Replacements at a Nanobody Interface with a RelE/ParE Family Toxin

The site studied here poses a mixed chemical problem: acidic and basic side chains lie beside a nonpolar patch, so a binder must satisfy charge and cover grease within one small footprint. The target is a bacterial type II toxin-antitoxin system toxin of the RelE/ParE family, and the binder is a nanobody. Every structure and outcome described below was computed, not measured.

Target sequence: MSYKIIPTEYFKQQVRRLQKSYPHIRNDLKGLSKILRQNHKAGRALGRGIYKIRLKSSDIPKGKRGGYRVITYVVDEEQKIRLLTIYIKPKKTTITDDEIMRIVQKEGLI
Starting nanobody sequence: QVQLQESGGGLVQAGGSLRLSCAASGNEDDLRFMGWYRQAPGKEREFVAAITVSGVAVYADSVKGRFTISRDNAKNTVYLQMNSLKPEDTAVYYCASVLRGYWGQGTQVTVSS

Structure prediction before any mutation:
């Protein structure tokens, strides 16, 4: 059972923005693929098929709190995992339903 | 399980107004993103509007400025105020739990010229 991992254009934009301050982000994202291949519904469920996954950043000092948060949208019917957005704590602490709605509209997922 | 029941459809002249209602029940997580879709004969179902629990609304370009979505969280009811109706707005309108795939049975809106 192999779900296809599909980054949205918004997700790609956020990666480019974060890379300016976190230059190893793309290598860190290889860990995300391993997590999702083992469990396509990994992370904390936010409802509506949306999950929040914590991912370590190699650009944050060891022992310090923080890291990436990846928001996924899992569609079992299509066996797809869409990567909606990524942010980094502590710079951003949470994501709202309002933000998720705007992302999914922009990406044509509604 | 989610239940969605539309009402308020009917026949109206171009330029007129209608207000659709959707009574919803079910798991709160499934009702957080509520919205309206429509399907005209021979066409694919299309997105009209959606609203979050906090009241942030998004609209299809074809209805923006003419339609207003709102919700009453205490009653679990979602509304679609349709103003300046055009013949091309003629369709069956479906209430939906957006991203969750739950749909009502639909209500017919017919706009005559």
């Amino acid at each position: 059972m192999s779900y296809k991992i599909i980054p949205t254009e918004y997700f790609k934009q956020q990666v480019r923005r974060l890379q300016k301050s976190y230059p190893h982000i793309r290598n860190d994202l290889k860990g995300l693929s391993k997590i999702l291949r083992q469990n396509h519904k990994a992370g904390r469920a936010l409802g509506r098929g949306i999950y929040k996954i914590r991912l370590k950043s190699s650009d944050i000092p060891k022992g310090k709190r923080g890291g990436y948060r990846v928001i996924t949208y899992v569609v079992d019917e299509e066996q797809k995992i869409r990567l909606l957005t990524i942010y980094i704590k502590p710079k951003k602490t949470t994501i709202t339903d309002d933000e998720i709605m705007r992302i999914v509209q922009k990406e044509g997922l509604i | 399980q989610v239940q969605l029941q539309e009402s308020g459809g009917g026949l109206v002249q171009a330029g007129g107004s209608l207000r659709l209602s959707c009574a919803a029940s079910g798991n709160e997580d499934d009702l957080r993103f509520m919205g309206w879709y429509r399907q005209a004969p021979g066409k694919e179902r299309e997105f009209v509007a959606a609203i979050t629990v906090s009241g942030v609304a998004v609209y299809a370009d074809s209805v923006k400025g003419r339609f207003t979505i709102s919700r009453d969280n205490a009653k679990n009811t979602v509304y679609l105020q349709m103003n300046s109706l055009k013949p091309e707005d003629t369709a069956v309108y479906y209430c939906a739990s957006v991203l969750r795939g739950y749909w009502g049975q639909g209500t017919q809106v017919t706009v005559s010229s």

Residues are numbered sequentially along each chain, not by an antibody scheme. On the target, a helix supplied Asp97, Asp98, Ile100, Met101, Arg102, Val104 and Gln105. Strands supplied Leu46, Ile50 and Tyr73, and loops supplied Arg48 and Ile110. The starting nanobody met them mainly with its three binding loops, CDR1 to CDR3.

1. The first step made two replacements in CDR2, serine in place of Thr52 and leucine in place of Val58. The pair was strongly disfavored by the calculation, and the working design stayed as it was. Thr52 had hydrogen-bonded to target Asp98 and touched Met101, while Val58 lay against Met101 and Gln105. The new complex could not be modelled with confidence, so its contacts cannot show which replacement did the harm.

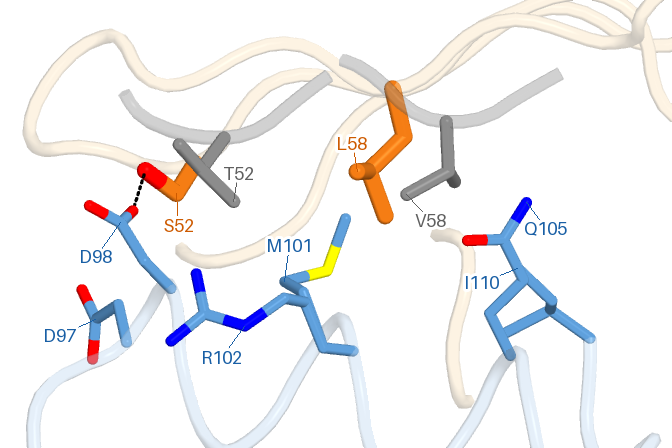
Serine at position 52 and leucine at position 58 near target Asp98, Met101 and Gln105, with the old side chains gray, the new ones orange and the target's residues blue. Each close-up shows one of several predicted models, with close polar atoms joined by dashes; the text counts only contacts that most of the models share.

2. Next came tryptophan in place of Thr52, alone. The calculation strongly disfavored it, and Thr52 was kept. The small threonine had combined a hydrogen bond to target Asp98 with contact to Met101. No trustworthy placement was obtained for the variant; tryptophan's much greater bulk may simply not have fitted there.

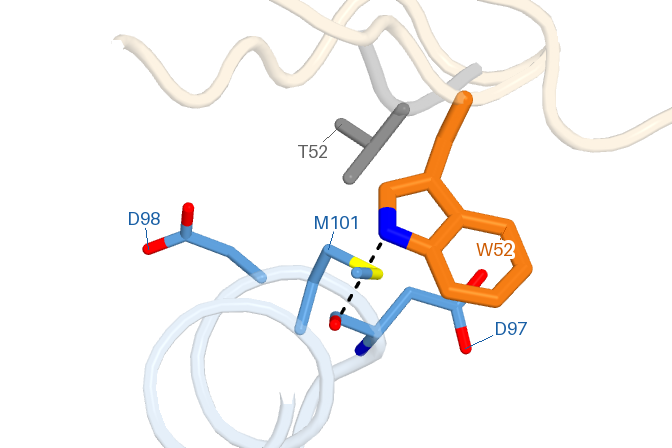
Tryptophan in place of Thr52, with target Asp97, Asp98 and Met101.

3. This step put serine in place of Phe33 in CDR1 and arginine in place of Leu99 in CDR3. Strongly disfavored by the calculation, the pair was dropped. Phe33 had covered target Arg48, Asp97, Ile100 and Met101, and Leu99 had rested on Tyr73, Val104 and Ile110. The model gave no reliable new contacts. Two nonpolar side chains had given way to polar ones, which probably suited these surfaces poorly, but the two effects cannot be separated.

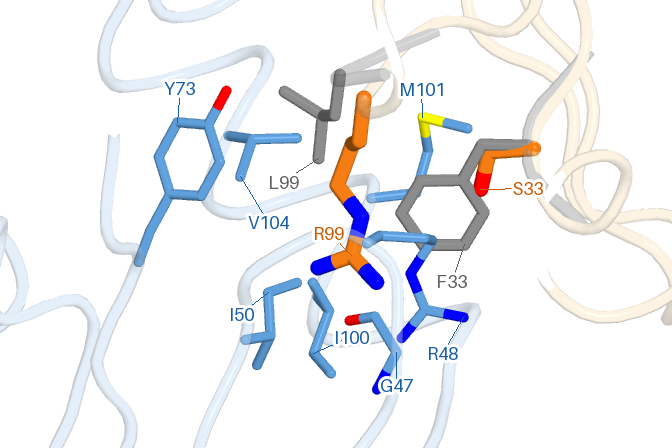
Serine at position 33 and arginine at position 99, laid onto the earlier design's pose, near target Arg48, Tyr73, Met101 and Val104.

4. Two neighbors in CDR1 changed together: glycine in place of Arg32 and methionine in place of Phe33. Again the calculation strongly disfavored the result, and neither was carried forward. Arg32 had formed a salt bridge with target Asp97 and a hydrogen bond to the backbone of Leu46, though it also sat near the like-charged Arg48. Glycine has no side chain with which to do any of this. Methionine's share in the outcome is unknown, since the variant's pose was uncertain.

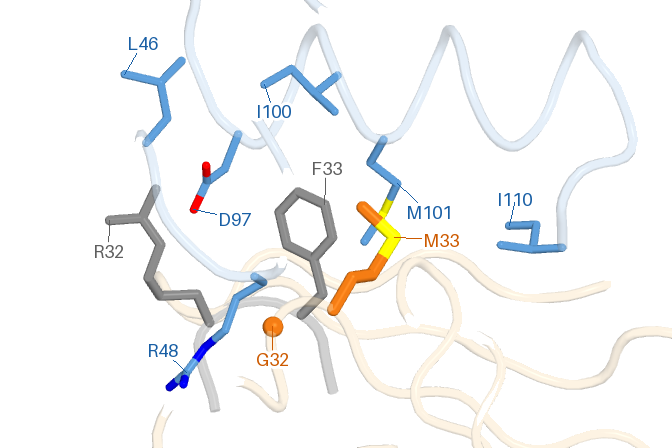
Glycine at position 32 and methionine at position 33 near target Leu46, Arg48, Asp97 and Met101.

5. Isoleucine in place of Phe33 was tried by itself. It too was strongly disfavored by the calculation, leaving Phe33 in the working design. Isoleucine is nonpolar, as phenylalanine is, but has no aromatic ring. The loss of that ring's broad surface over target Arg48, Asp97, Ile100 and Met101 is a likely reason, although no dependable pose was available to confirm it.

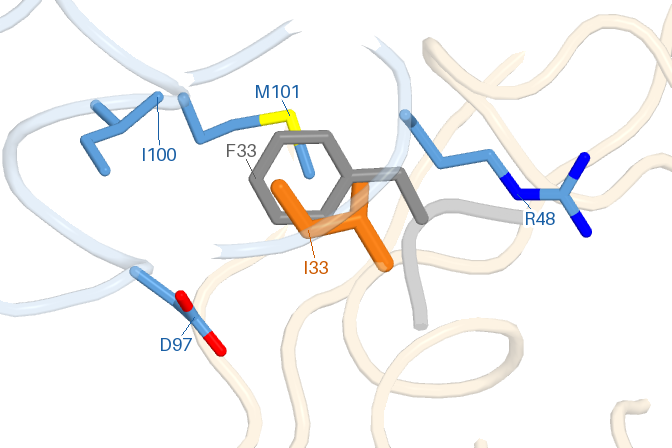
Isoleucine in place of Phe33, with target Arg48, Asp97, Ile100 and Met101.

6. Glycine took the place of both Ile51 in CDR2 and Arg100 in CDR3. The calculation neither favored nor disfavored the pair, and the working design was unchanged. Ile51 had made only marginal contact with target Met101. Arg100 had lain against Arg48, a residue of its own charge, so its side chain may have been worth little. Gly100 instead made a backbone hydrogen bond to Arg48, and binder Asp30 gained one from its side chain to the Arg48 backbone.

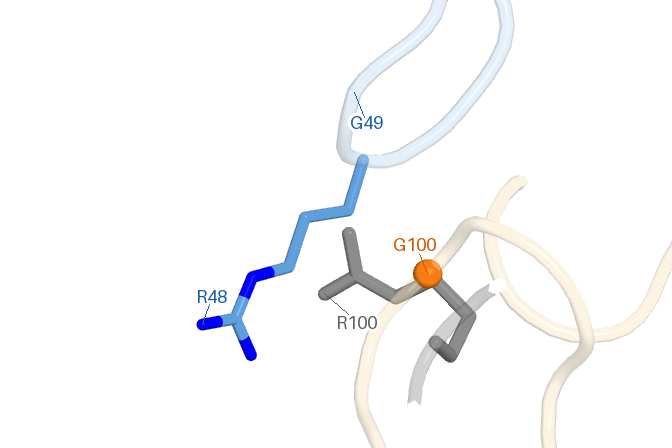
Glycine in place of Arg100, with target Arg48 and Gly49.

7. Here glutamine stood in place of Arg32 and tyrosine in place of Phe33. The calculation strongly disfavored the combination, and both original residues remained. Glutamine is uncharged and could not keep the salt bridge to target Asp97, a plausible cost. Tyrosine kept an aromatic ring but added a hydroxyl group. With no confident model of the complex, the blame cannot be divided.

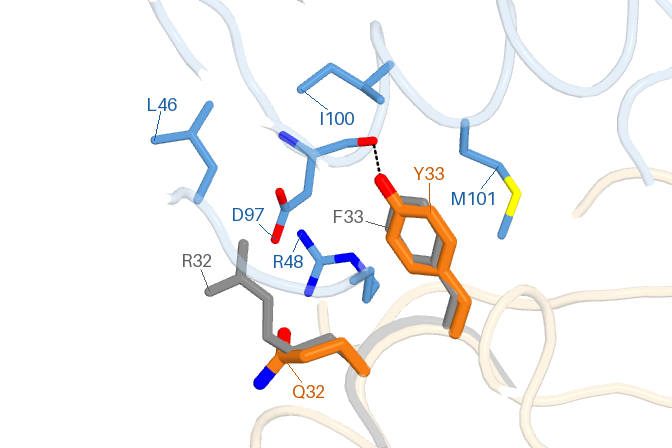
Glutamine at position 32 and tyrosine at position 33 near target Leu46, Arg48, Asp97 and Met101.

8. Proline in place of Leu99 was a single replacement in CDR3. It was strongly disfavored by the calculation and not adopted. Leu99 had filled a nonpolar area formed by target Tyr73, Val104 and Ile110. Proline is smaller and stiffens the backbone, either of which may have upset the loop; the uncertain pose does not settle the matter.

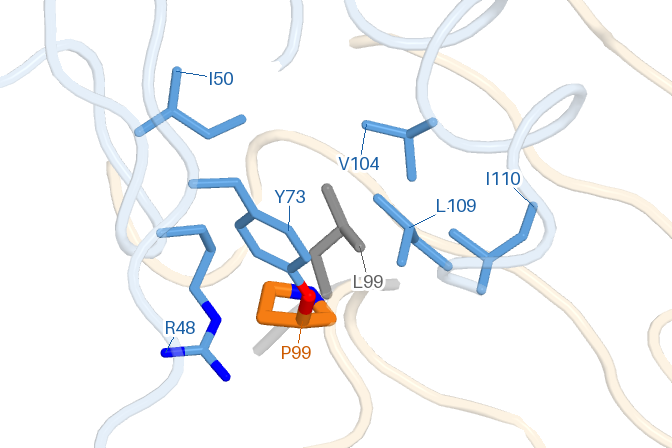
Proline in place of Leu99, with target Tyr73, Val104 and Ile110.

9. Histidine in place of Phe33 was paired with threonine in place of Arg100. This pair was favored by the calculation and became the working design. His33 still lay on target Arg48, Ile100 and Met101, and added hydrogen bonds to Arg48 and to the backbone of Asp97. Thr100 kept contact with Arg48 without placing a second positive charge beside it. Binder Asp29 and Asp30 also gained hydrogen bonds to Arg48, while Arg32 lost its bond to the Leu46 backbone. The added polar contacts may explain the gain, but neither replacement can claim it alone.

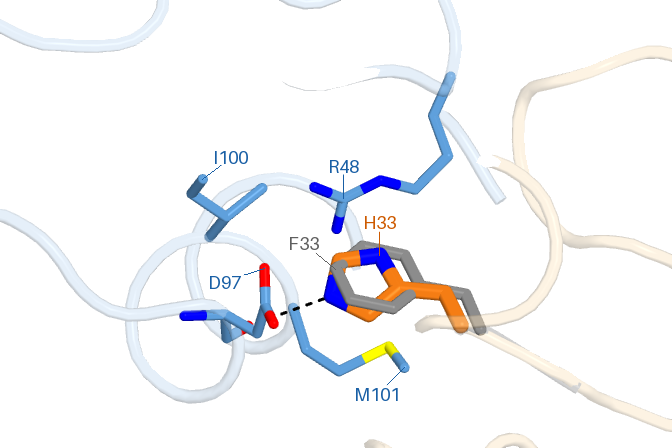
Histidine in place of Phe33, with target Arg48, Asp97, Ile100 and Met101.

10. Phenylalanine in place of Val56, in CDR2, was tested on the new working design. The calculation favored it, and it was carried forward. Val56 had touched only target Asp98; Phe56 reached Asp98, Met101 and Arg102. The larger nonpolar surface probably accounted for the improvement.

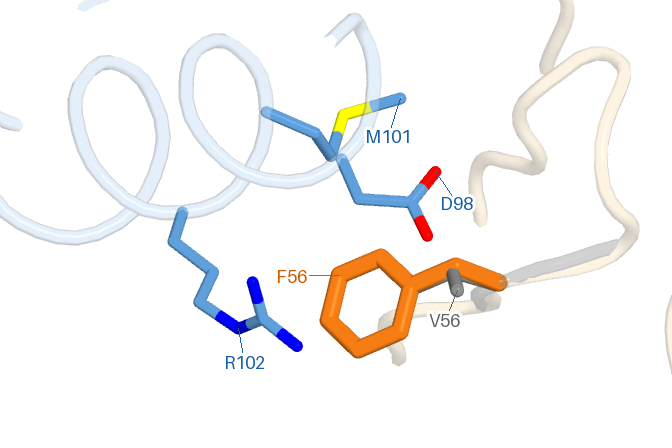
Phenylalanine in place of Val56, with target Asp98, Met101 and Arg102.

11. Lysine in place of Arg32 was combined with leucine in place of Phe56. The outcome was about even, neither favored nor disfavored by the calculation, so Arg32 and Phe56 stayed. Lys32 kept a positive charge and still touched target Arg48 and Asp97, but the salt bridge to Asp97 was no longer seen. Leu56 retained all three of phenylalanine's neighbors, which suggests that an aromatic ring was not essential there.

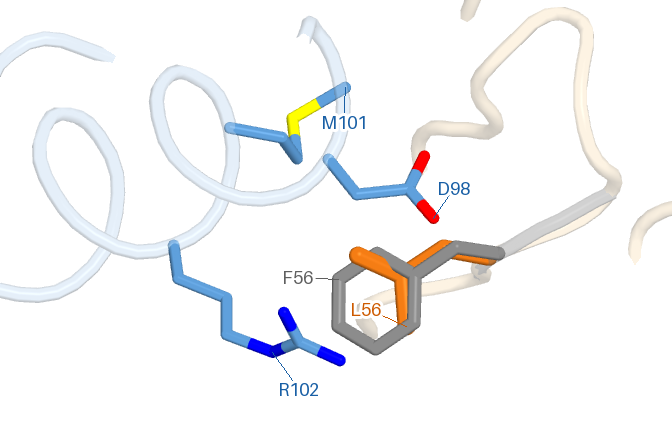
Leucine in place of Phe56, with target Asp98, Met101 and Arg102.

12. Tyrosine in place of Leu99 followed, on its own. The calculation strongly disfavored it, and Leu99 was retained. Leucine had lain among target Tyr73, Val104 and Ile110, and its backbone had hydrogen-bonded to Tyr73. Tyrosine is bulkier and carries a polar hydroxyl, a probable mismatch for this nonpolar area, though its modelled position was unreliable.

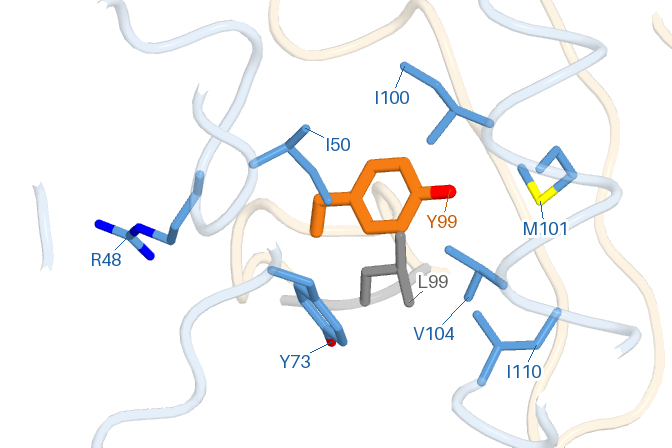
Tyrosine in place of Leu99, with target Ile50, Tyr73, Val104 and Ile110.

13. Two CDR2 replacements came together, arginine in place of Val53 and leucine in place of Phe56. They were favored by the calculation, and both entered the working design. Val53 had made no lasting contact with the target, whereas Arg53 formed a salt bridge with Asp97, a natural match of opposite charges. Leu56 kept Asp98 and Arg102 but gave up Met101. Arg32 also recovered its hydrogen bond to the Leu46 backbone and no longer sat close to Arg48. The new salt bridge is a likely contributor, but the pair was not tested apart.

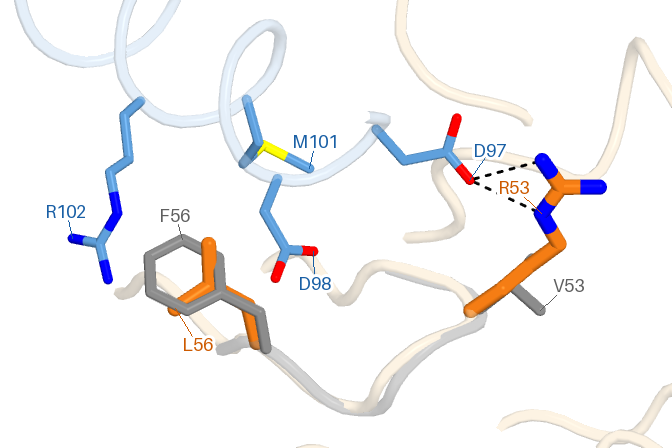
Arginine at position 53 and leucine at position 56 near target Asp97, Asp98 and Arg102.

14. Isoleucine in place of Asp29 was joined by methionine in place of Leu99. The calculation strongly disfavored the pair, which was set aside. Asp29 had touched target Leu46; Leu99 had covered Ile50, Tyr73, Val104 and Ile110. Methionine is also nonpolar, so polarity does not explain a failure at position 99, and without a confident pose the cause stays open.

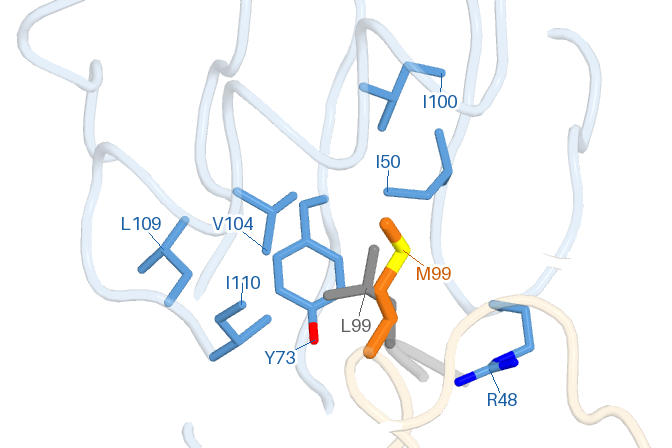
Methionine in place of Leu99, with target Ile50, Tyr73, Val104 and Ile110.

15. Asparagine in place of Asp30 changed one CDR1 side chain from charged to neutral. It was neither favored nor disfavored by the calculation, and Asp30 stayed. Both side chains hydrogen-bonded to the backbone of target Arg48, so the negative charge itself seems to have mattered little.

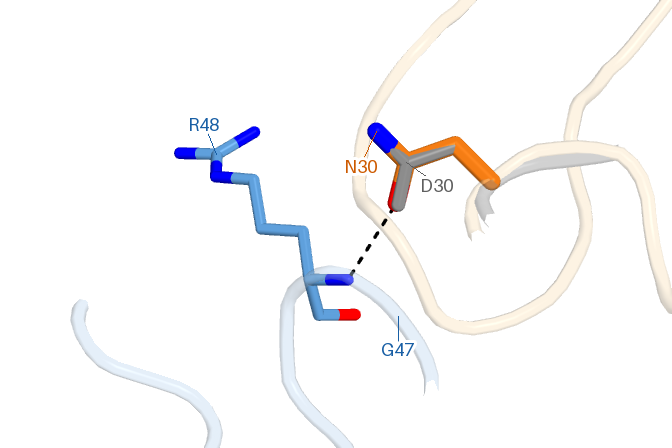
Asparagine in place of Asp30, with target Gly47 and Arg48.

16. Serine replaced Asp29 while tyrosine replaced Leu99. Strongly disfavored by the calculation, the pair was not kept. This time the complex was modelled clearly. Ser29 only grazed target Leu46 and Gly47. Tyr99 still met Ile50, Tyr73 and Val104 and gained Ile100, but lost Ile110. That loss may have counted, yet the contacts do not fully explain so large a drop.

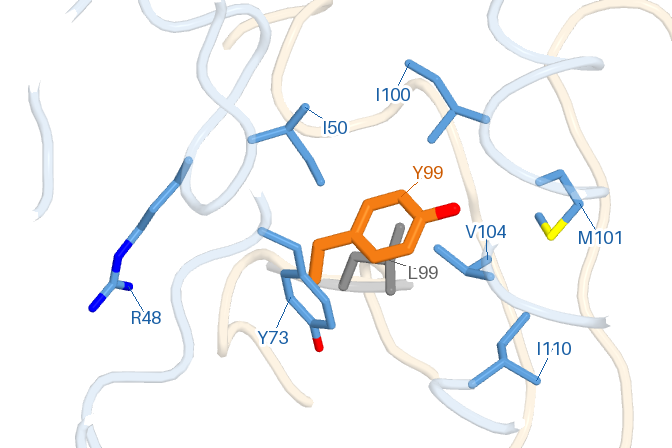
Tyrosine in place of Leu99, with target Ile50, Tyr73, Ile100, Val104 and Ile110.

17. Methionine in place of His33 was tried singly. The calculation strongly disfavored it, and His33 remained. Histidine had hydrogen-bonded to the backbone of target Asp97 and touched Asp97, Ile100 and Met101. Methionine, which cannot replace that bond well, touched only Arg48 and Met101. Nearby, Asp30 lost its hydrogen bond to the Arg48 backbone, and Arg32 again sat close to Arg48.

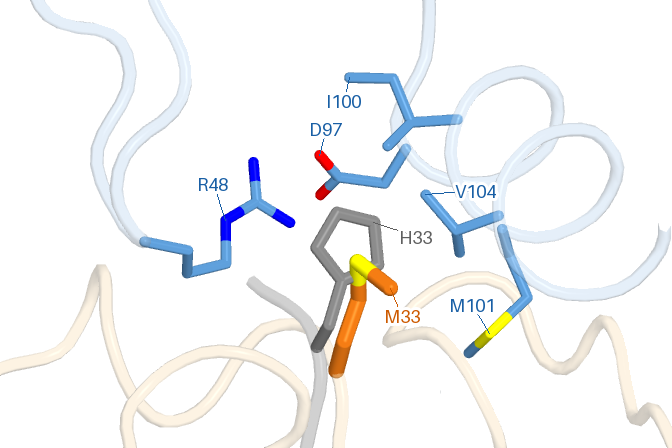
Methionine in place of His33, with target Arg48, Asp97, Ile100 and Met101.

The best design was therefore the one reached at step 13, with His33, Arg53, Leu56 and Thr100. The calculation strongly favored it over the starting nanobody.

Final nanobody sequence: QVQLQESGGGLVQAGGSLRLSCAASGNEDDLRHMGWYRQAPGKEREFVAAITRSGLAVYADSVKGRFTISRDNAKNTVYLQMNSLKPEDTAVYYCASVLTGYWGQGTQVTVSS

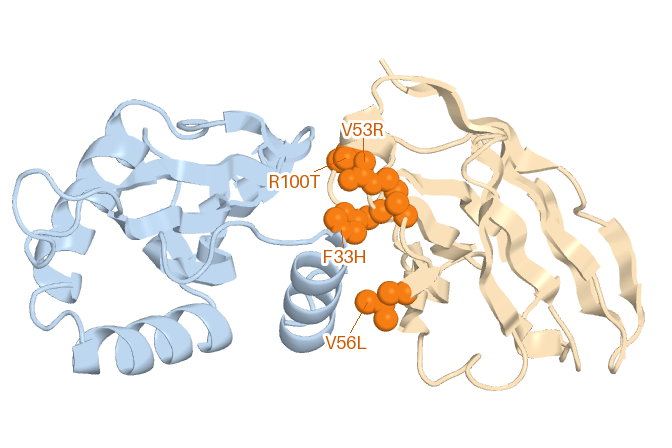
The whole final complex, with the target pale blue, the binder pale orange and the side chains that differ from the start shown as orange spheres.

For this target, the predictions favor a binder that answers the acidic helix and the nonpolar patch separately. Toward target Asp97 and Asp98, they favor positive charge at binder positions 32 and 53 and a small, hydrogen-bonding threonine at 52. Lysine at 32 was tolerated alongside another change, while glycine and glutamine appeared only in failed pairs. Position 33 was the most exacting: histidine, introduced with Thr100, did best, and serine, methionine, isoleucine and tyrosine all fared badly, though only isoleucine and methionine were tested there alone.

Toward target Ile50, Tyr73, Val104 and Ile110, leucine at position 99 is the side chain to keep. Proline and tyrosine failed there alone, and arginine and methionine failed in pairs. Position 56 favors a nonpolar side chain larger than valine, either phenylalanine or leucine. Beside Arg48, position 100 does not need arginine, and position 30 needs a hydrogen-bonding side chain more than a charge. The changes to avoid are bulk at 52, loss of positive charge at 32, and any casual substitution at 33 or 99. Whether these preferences hold for real binding remains untested.